Target, a FrmR-family DNA-binding transcriptional regulator from Pseudomonadota: MRKDIKASCQKRLSRIEGQVRGLSKMVDEDRYCIDIVTQISAVRAALRRVEEEVLRDHVSHCVEHAITSGNKTDQREKIAELMAVIGRSDR

Starting design, a 92-residue minibinder: GEYIRYLMRALELFDQAAELYEQVSNMAAALAAEAPGLGREERRRRAEATARREAQAERTSRLAKRVLKQAFEQFQREIREDERRRGGGHHR

Folding the sequences together gives this model.
């Protein structure tokens, strides 16, 4: 993972941690249910944003390798690795 | 090869999904900041708009993953074709 992508993901995850604590407080205070559900959507979207960044970084590595490699066996191995990752996140 | 075109399309769709998810976060943050001045009906309308945007983001993300699978299937096909050509199997 690129160093700048790692830092971005860690920053976003730190923010998400605070959002989850805020959700716990909203439940404790019996806040309006629509407000709680909307903030749950925000947390879910923020997590999806991190997932998309990680997947995009991985795909970019595969593209770079495919362009610079003349070795088809290496290309096949990298593609198979990415397919396994995509299969786990395809839900 | 052709598979790279599919990979580039998948990256574009991942970027689109990421922007849509960012919009969901922005919509939810704006609603949280404005909620003290909003009636329950307007909060409900804003929450529904947020949910629709999230659904759009989810559809885009799923499409990106499907296009990525297509890219890898095409890549495997191109590898098999290259191996056939190097073996001299296309001289007729």
């Amino acid at each position: 993972m690129r160093k700048d992508i790692k830092a971005s993901c860690q920053k976003r995850l730190s923010r998400i941690e605070g959002q989850v604590r805020g959700l716990s407080k909203m439940v404790d205070e019996d806040r309006y249910c629509i407000d709680i559900v909307t903030q749950i959507s925000a947390v879910r979207a923020a997590l999806r944003r991190v997932e998309e960044e990680v997947l995009r970084d991985h795909v970019s590595h595969c593209v770079e390798h495919a362009i610079t490699s003349g070795n088809k066996t290496d290309q096949r191995e990298k593609i198979a690795e990415l397919m396994a990752v995509i299969g786990r996140s395809d839900r | 090869g052709e598979y790279i075109r599919y990979l580039m399309r998948a990256l574009e769709l991942f970027d689109q999904a990421a922007e849509l998810y960012e919009q969901v976060s922005n919509m939810a943050a704006a609603l949280a900041a404005e909620a003290p001045g909003l009636g329950r009906e307007e909060r409900r309308r804003r929450a529904e708009a947020t949910a629709r945007r999230e659904a759009q983001a989810e559809r885009t993300s799923r499409l990106a993953k499907r296009v990525l699978k297509q890219a890898f299937e095409q890549f495997q096909r191109e590898i098999r074709e290259d191996e056939r050509r190097r073996g001299g199997g296309h001289h007729r």

The site is a long, mostly helical surface. At one end, the target presents small side chains such as Thr38, Ala42 and Ala45. The middle is charged, with Arg44, Arg48, Arg49 and Glu52. Beyond it lies a hydrophobic patch around Leu55, Val59, Ile79 and Met83, bordered by Arg56, Lys72 and Arg76. The binder lays two helices along this surface.

All structures and outcomes here are predictions from a structural model, and none has been verified by experiment. Each step makes one replacement in the incumbent, meaning the best design so far.

## Step 1: Tyr21Phe

Binder Tyr21, in helix 1, lies against target Ala45, Arg48, Arg49 and Glu52. Replacing it with phenylalanine likely makes a tighter binder than the start, and this variant becomes the incumbent.

The ring stays against target Arg48, Arg49 and Glu52, while binder Ser61 gains a hydrogen bond to Arg48. The useful part is probably the ring resting on the carbon stems of these charged side chains, where a hydroxyl may be costly to bury.

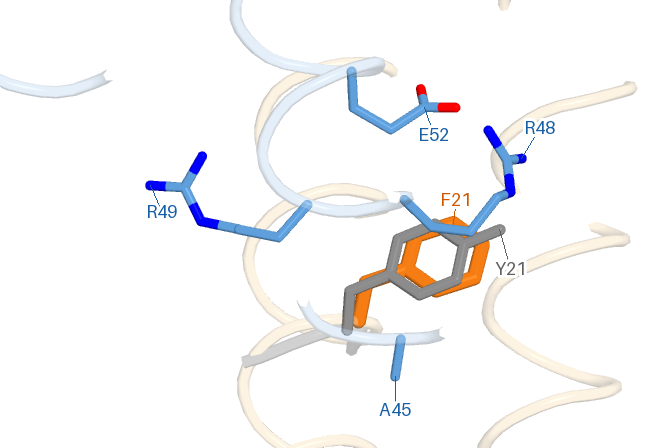
Tyr21Phe, with the old side chain in gray, the new one in orange, and target Ala45, Arg48, Arg49 and Glu52 in blue. The close-ups each come from a single predicted structure, whose polar contacts are dashed; the text follows the consensus of the predictions, so the two can differ.

## Step 2: Phe21Ser

Serine now replaces binder Phe21, the ring touching target Arg48, Arg49 and Glu52. This is predicted to weaken binding, so Phe21 stays.

Of those partners, serine reaches only Arg49. Nearby contacts rearrange: binder Ala18 switches its backbone hydrogen bond from target Arg49 to Glu52, and binder Ser25 loses its bond to the backbone of target Ala42. Gains elsewhere, including a salt bridge from binder Glu54 to target Arg48, apparently cannot make up for the ring.

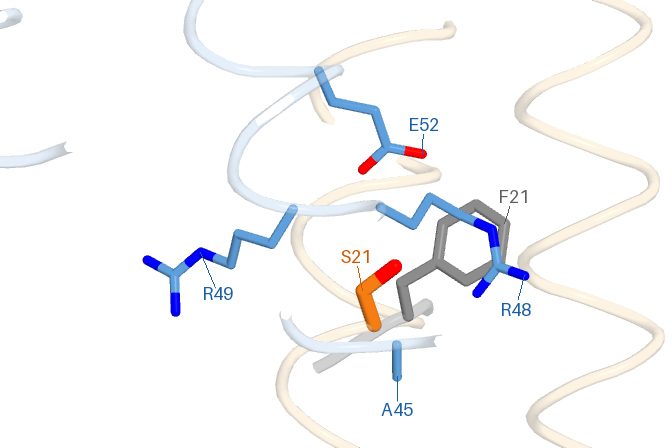
Phe21Ser beside target Ala45, Arg48, Arg49 and Glu52.

## Step 3: Lys65Tyr

Binder Lys65, in helix 2, touches target Ile86 and sits near the like charge of Arg48. Tyrosine, placed here in the incumbent, leaves predicted binding about where it was and is not kept.

The ring contacts target Leu55, Ile86 and Arg91, and the close pairing of positive charges is gone. Both changes look helpful, so the contacts do not explain the flat result.

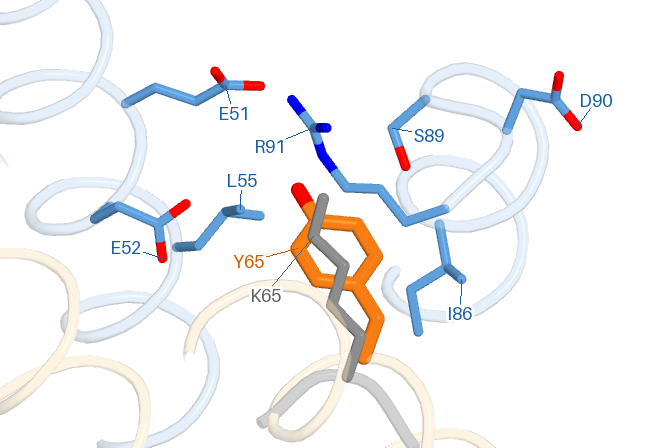
Lys65Tyr among target residues including Leu55, Ile86 and Arg91.

## Step 4: Ala17Gly

Binder Ala17, in helix 1, rests its methyl group on target Glu52. Changing it to glycine likely makes the binder neither tighter nor looser, and alanine remains.

Glycine only grazes Glu52, and a distant salt bridge from binder Asp82 to target Lys72 disappears. The methyl contact seems to matter little, although alanine is generally the better helix former.

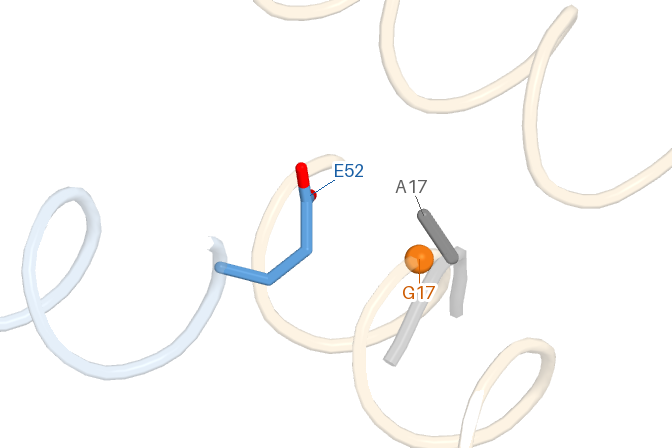
Ala17Gly next to target Glu52.

## Step 5: Glu22Gln

Binder Glu22, in helix 1, forms salt bridges with target Arg12 and Arg49. Swapping in glutamine is expected to leave binding essentially unchanged, so the incumbent stands.

Glutamine gives up the salt bridges but hydrogen-bonds to Arg12. Ion pairs pay a price for shedding water, which may be why a neutral polar group does about as well.

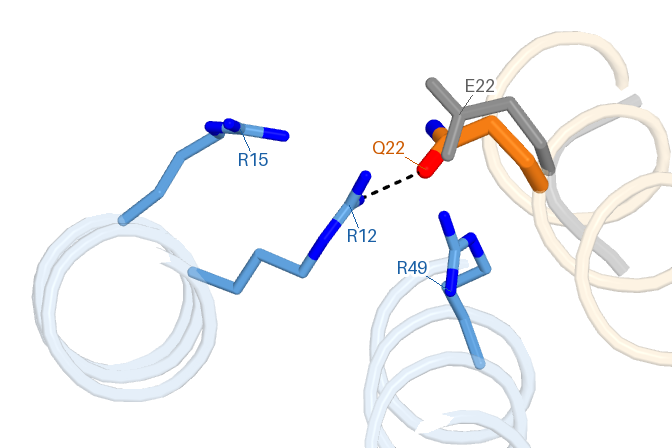
Glu22Gln with target Arg12, Arg15 and Arg49.

## Step 6: Phe75Leu

In the incumbent, binder Phe75 of helix 2 contacts target Gln75 and Ile79. Leucine here shifts computed binding favorably and is carried forward alongside Phe21.

Leu75 settles against target Lys72, Gln75 and Arg76. Other binder residues gain contacts too: Tyr3 with target Gln75, Leu7 with target Ile79, and Leu68 with target Met83. The smaller side chain plausibly lets both helices seat better around the hydrophobic patch.

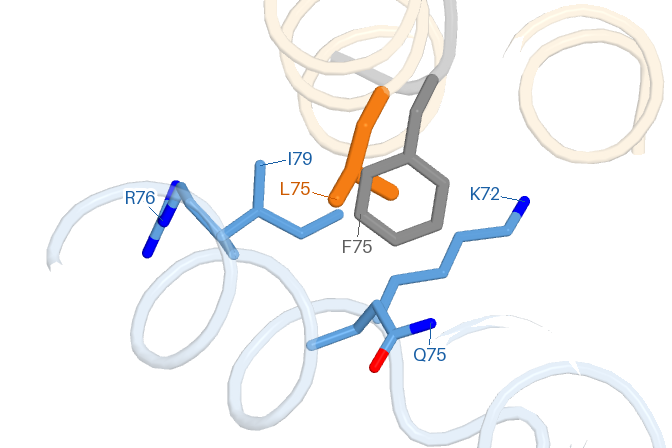
Phe75Leu with target Lys72, Gln75, Arg76 and Ile79.

## Step 7: Ser25Tyr

Binder Ser25, in helix 1, hydrogen-bonds to the backbone of target Ala42 and touches Ala45 and Ala46. A tyrosine replacement likely binds about as tightly as the incumbent, and serine is retained.

Tyrosine lies across the same alanines without the hydrogen bond. The added nonpolar contact may roughly repay that loss.

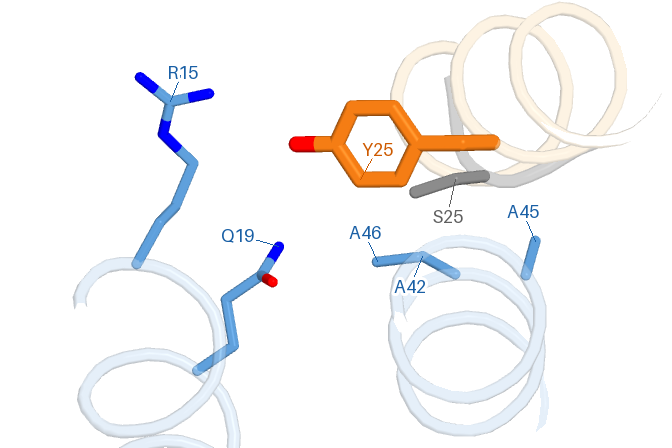
Ser25Tyr near target residues including Ala42, Ala45 and Ala46.

## Step 8: Lys65Leu

Binder Lys65, still touching target Ile86 and close to Arg48, becomes leucine. Modelled binding is effectively unchanged, so lysine stays.

Leucine keeps the Ile86 contact and removes the charge. Together with the tyrosine result, this suggests that repulsion from target Arg48 costs little, perhaps because water screens it.

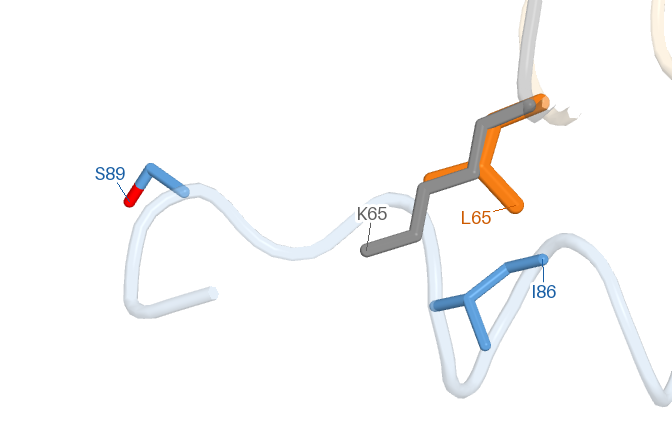
Lys65Leu beside target Ile86 and Ser89.

## Step 9: Glu58Tyr

Binder Glu58, in helix 2, makes a salt bridge with target Arg48. Putting tyrosine in its place leaves predicted binding roughly where it was, and Glu58 is kept.

Tyrosine leans against Arg48, and binder Gln76 picks up a contact with target Arg76. Aromatic rings can pair well with arginine, so one reasonable interaction may simply substitute for another.

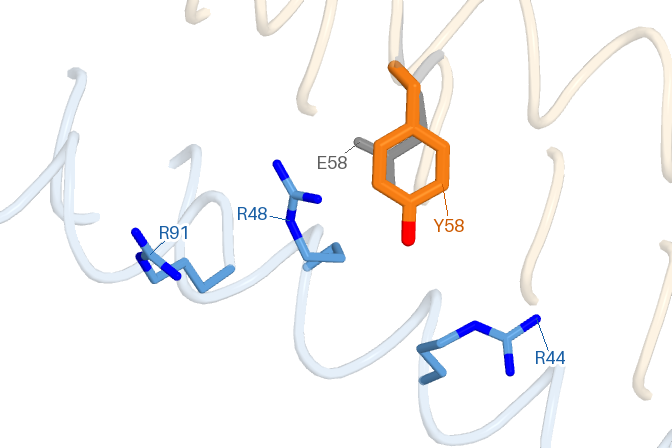
Glu58Tyr with target Arg44, Arg48 and Arg91.

## Step 10: Phe21Asn

Asparagine replaces binder Phe21, which lies against target Arg48, Arg49 and Glu52. The result is likely a looser binder than the incumbent and is set aside.

Asparagine touches target Ala45 and hydrogen-bonds to Glu52, but leaves the arginines uncovered. As with serine, the hydrogen bonds from binder Ala18 to target Arg49 and from binder Ser25 to target Ala42 are lost. Ser25 also slips off target Ala45. The ring therefore appears to support its neighbors' fit in a way that small polar side chains do not.

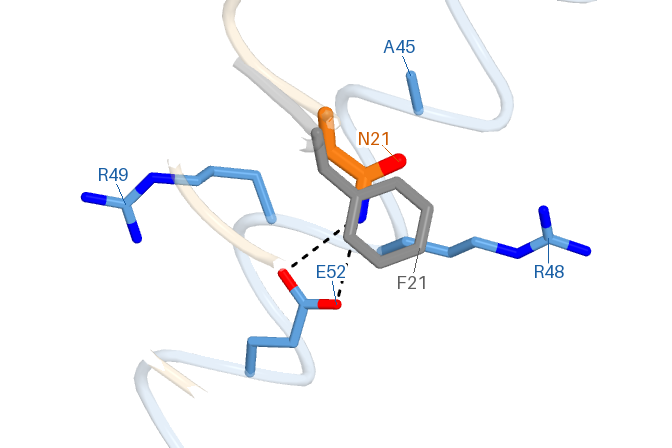
Phe21Asn among target Ala45, Arg48, Arg49 and Glu52.

## Step 11: Glu54Asp

Binder Glu54, in helix 2, forms a salt bridge with target Arg44. Shortening it to aspartate is predicted to leave binding much the same, and glutamate stays.

Aspartate retains the charge but scarcely reaches Arg44. This salt bridge seems to contribute little by itself.

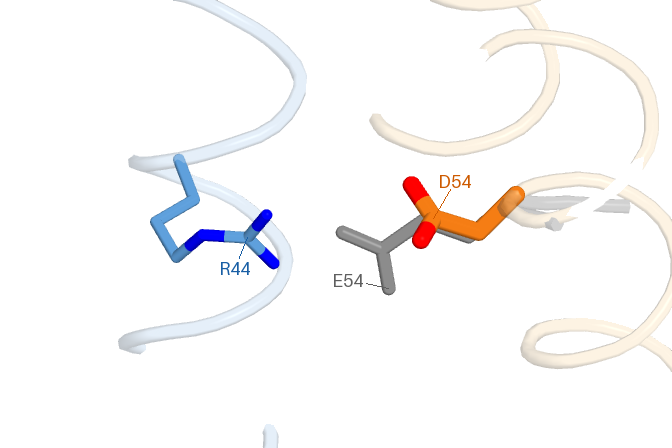
Glu54Asp opposite target Arg44.

## Step 12: Ile79Ala

Binder Ile79, late in helix 2, contacts target Lys72 and Arg76. Trimming it to alanine does not appreciably shift computed binding, so the incumbent holds.

Alanine still touches target Arg76, which also gains a salt bridge from binder Glu83. Either that compensates for the lost Lys72 contact, or bulk matters little at this edge.

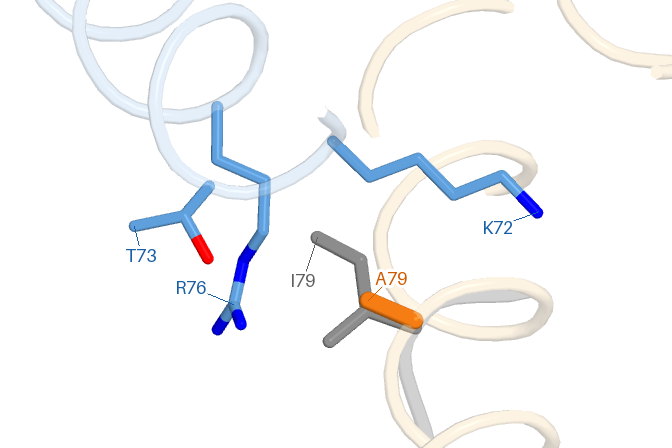
Ile79Ala with target Lys72, Thr73 and Arg76.

## Step 13: Leu11Ala

Binder Leu11, in helix 1, sits against target Arg56, Val59 and Ser60. Alanine here likely makes the binder tighter, and it joins Phe21 and Leu75 in the incumbent.

Ala11 touches only Val59, but binder Leu7 now reaches that valine too, and binder Ala18 meets target Glu52. Leucine may have been propping the helix away from the target, with a methyl group allowing a closer approach.

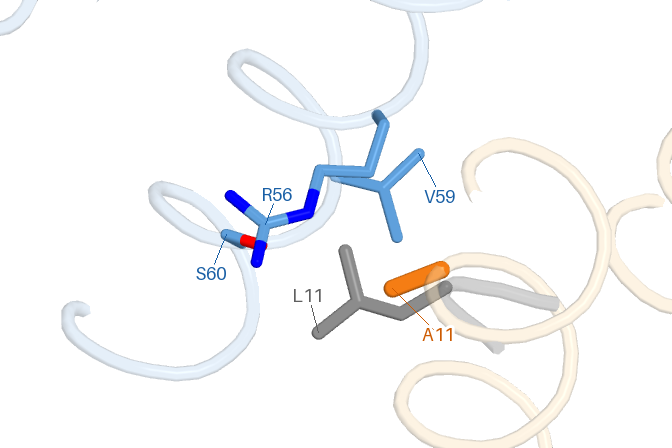
Leu11Ala facing target Arg56, Val59 and Ser60.

## Step 14: Phe72Tyr

Binder Phe72, in helix 2, nestles among target Arg76, Ile79, Ala80 and Met83. Converting it to tyrosine is expected to leave binding about the same, and phenylalanine remains.

The ring keeps the same partners, and binder Tyr3 gains a contact with target Ala66. Unlike at binder position 21, a hydroxyl seems harmless here, possibly because it can stay in water.

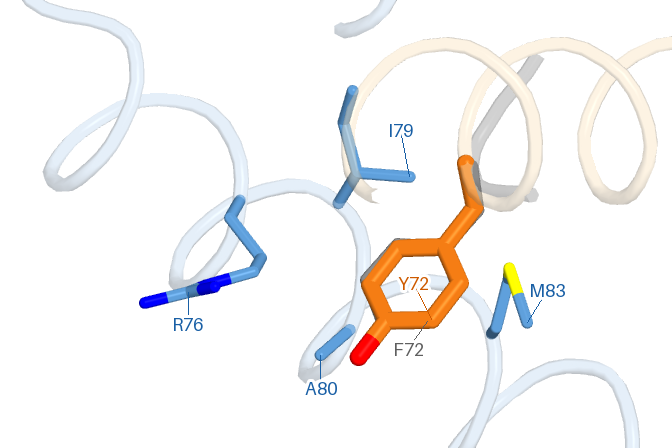
Phe72Tyr with target Arg76, Ile79, Ala80 and Met83.

## Step 15: Ala28Leu

Binder Ala28, in helix 1, touches target Ser41 and Ala42. Leucine, placed here in the incumbent, leaves modelled binding about where it was and is not adopted.

The longer side chain also reaches target Thr38, while binder Glu54 loses its salt bridge to target Arg44. There appears to be room for bulk here, but no net reward for it.

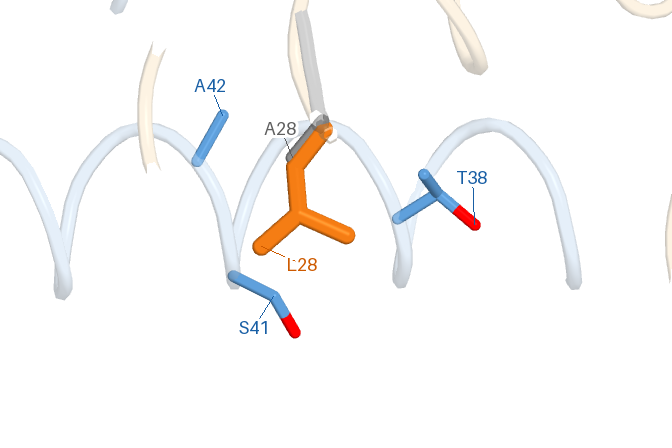
Ala28Leu beside target Thr38, Ser41 and Ala42.

## Step 16: Glu22Lys

Lysine reverses the charge of binder Glu22, the salt-bridge partner of target Arg12 and Arg49. The binder is likely neither tighter nor looser, so Glu22 stays.

Lysine rests against Arg49 despite their like charges, and binder Ala18 loses both its hydrogen bond and its packing with that arginine. These contacts would suggest a penalty and do not explain its absence. Still, the result agrees with Glu22Gln that charge here seems unimportant.

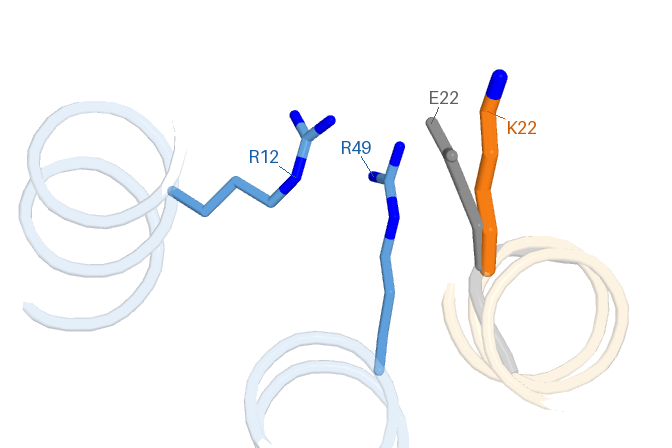
Glu22Lys with target Arg12 and Arg49.

## The resulting design and what the target wants

The best design overall carries Tyr21Phe, Phe75Leu and Leu11Ala: GEYIRYLMRAAELFDQAAELFEQVSNMAAALAAEAPGLGREERRRRAEATARREAQAERTSRLAKRVLKQAFEQLQREIREDERRRGGGHHR

It is predicted to bind far better than the start, and its interface is modelled with confidence.

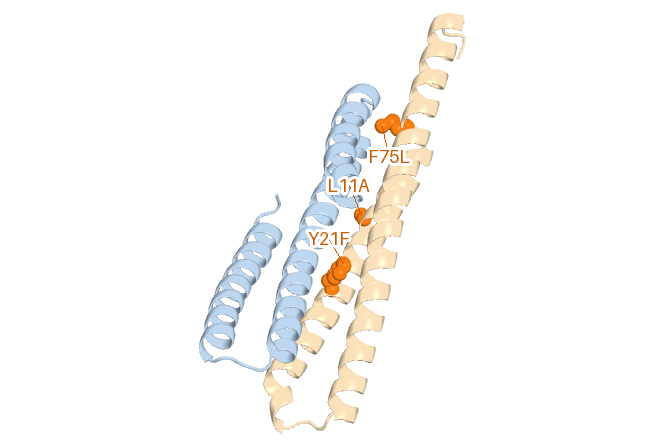
The whole final complex, with the target in pale blue, the binder in pale orange, and the side chains changed by Leu11Ala, Tyr21Phe and Phe75Leu as orange spheres.

At the center of the site, the predictions favor a nonpolar aromatic ring at binder position 21, lying across target Arg48, Arg49 and Glu52. Around the hydrophobic patch they favor modest size, with alanine at binder position 11 and leucine at 75, apparently so that neighbors such as Leu7 and Leu68 can make fuller contact. Binder position 72 covers target Ile79 and Met83 about equally well with phenylalanine or tyrosine.

The predictions are largely indifferent to the single replacements tried at binder positions 17, 22, 25, 28, 54, 58, 65 and 79. None of the salt bridges probed looks essential alone, though several replacements together might behave differently. What the predictions advise against is a small polar residue or an added ring hydroxyl at position 21, and the bulkier choices of leucine at 11 and phenylalanine at 75.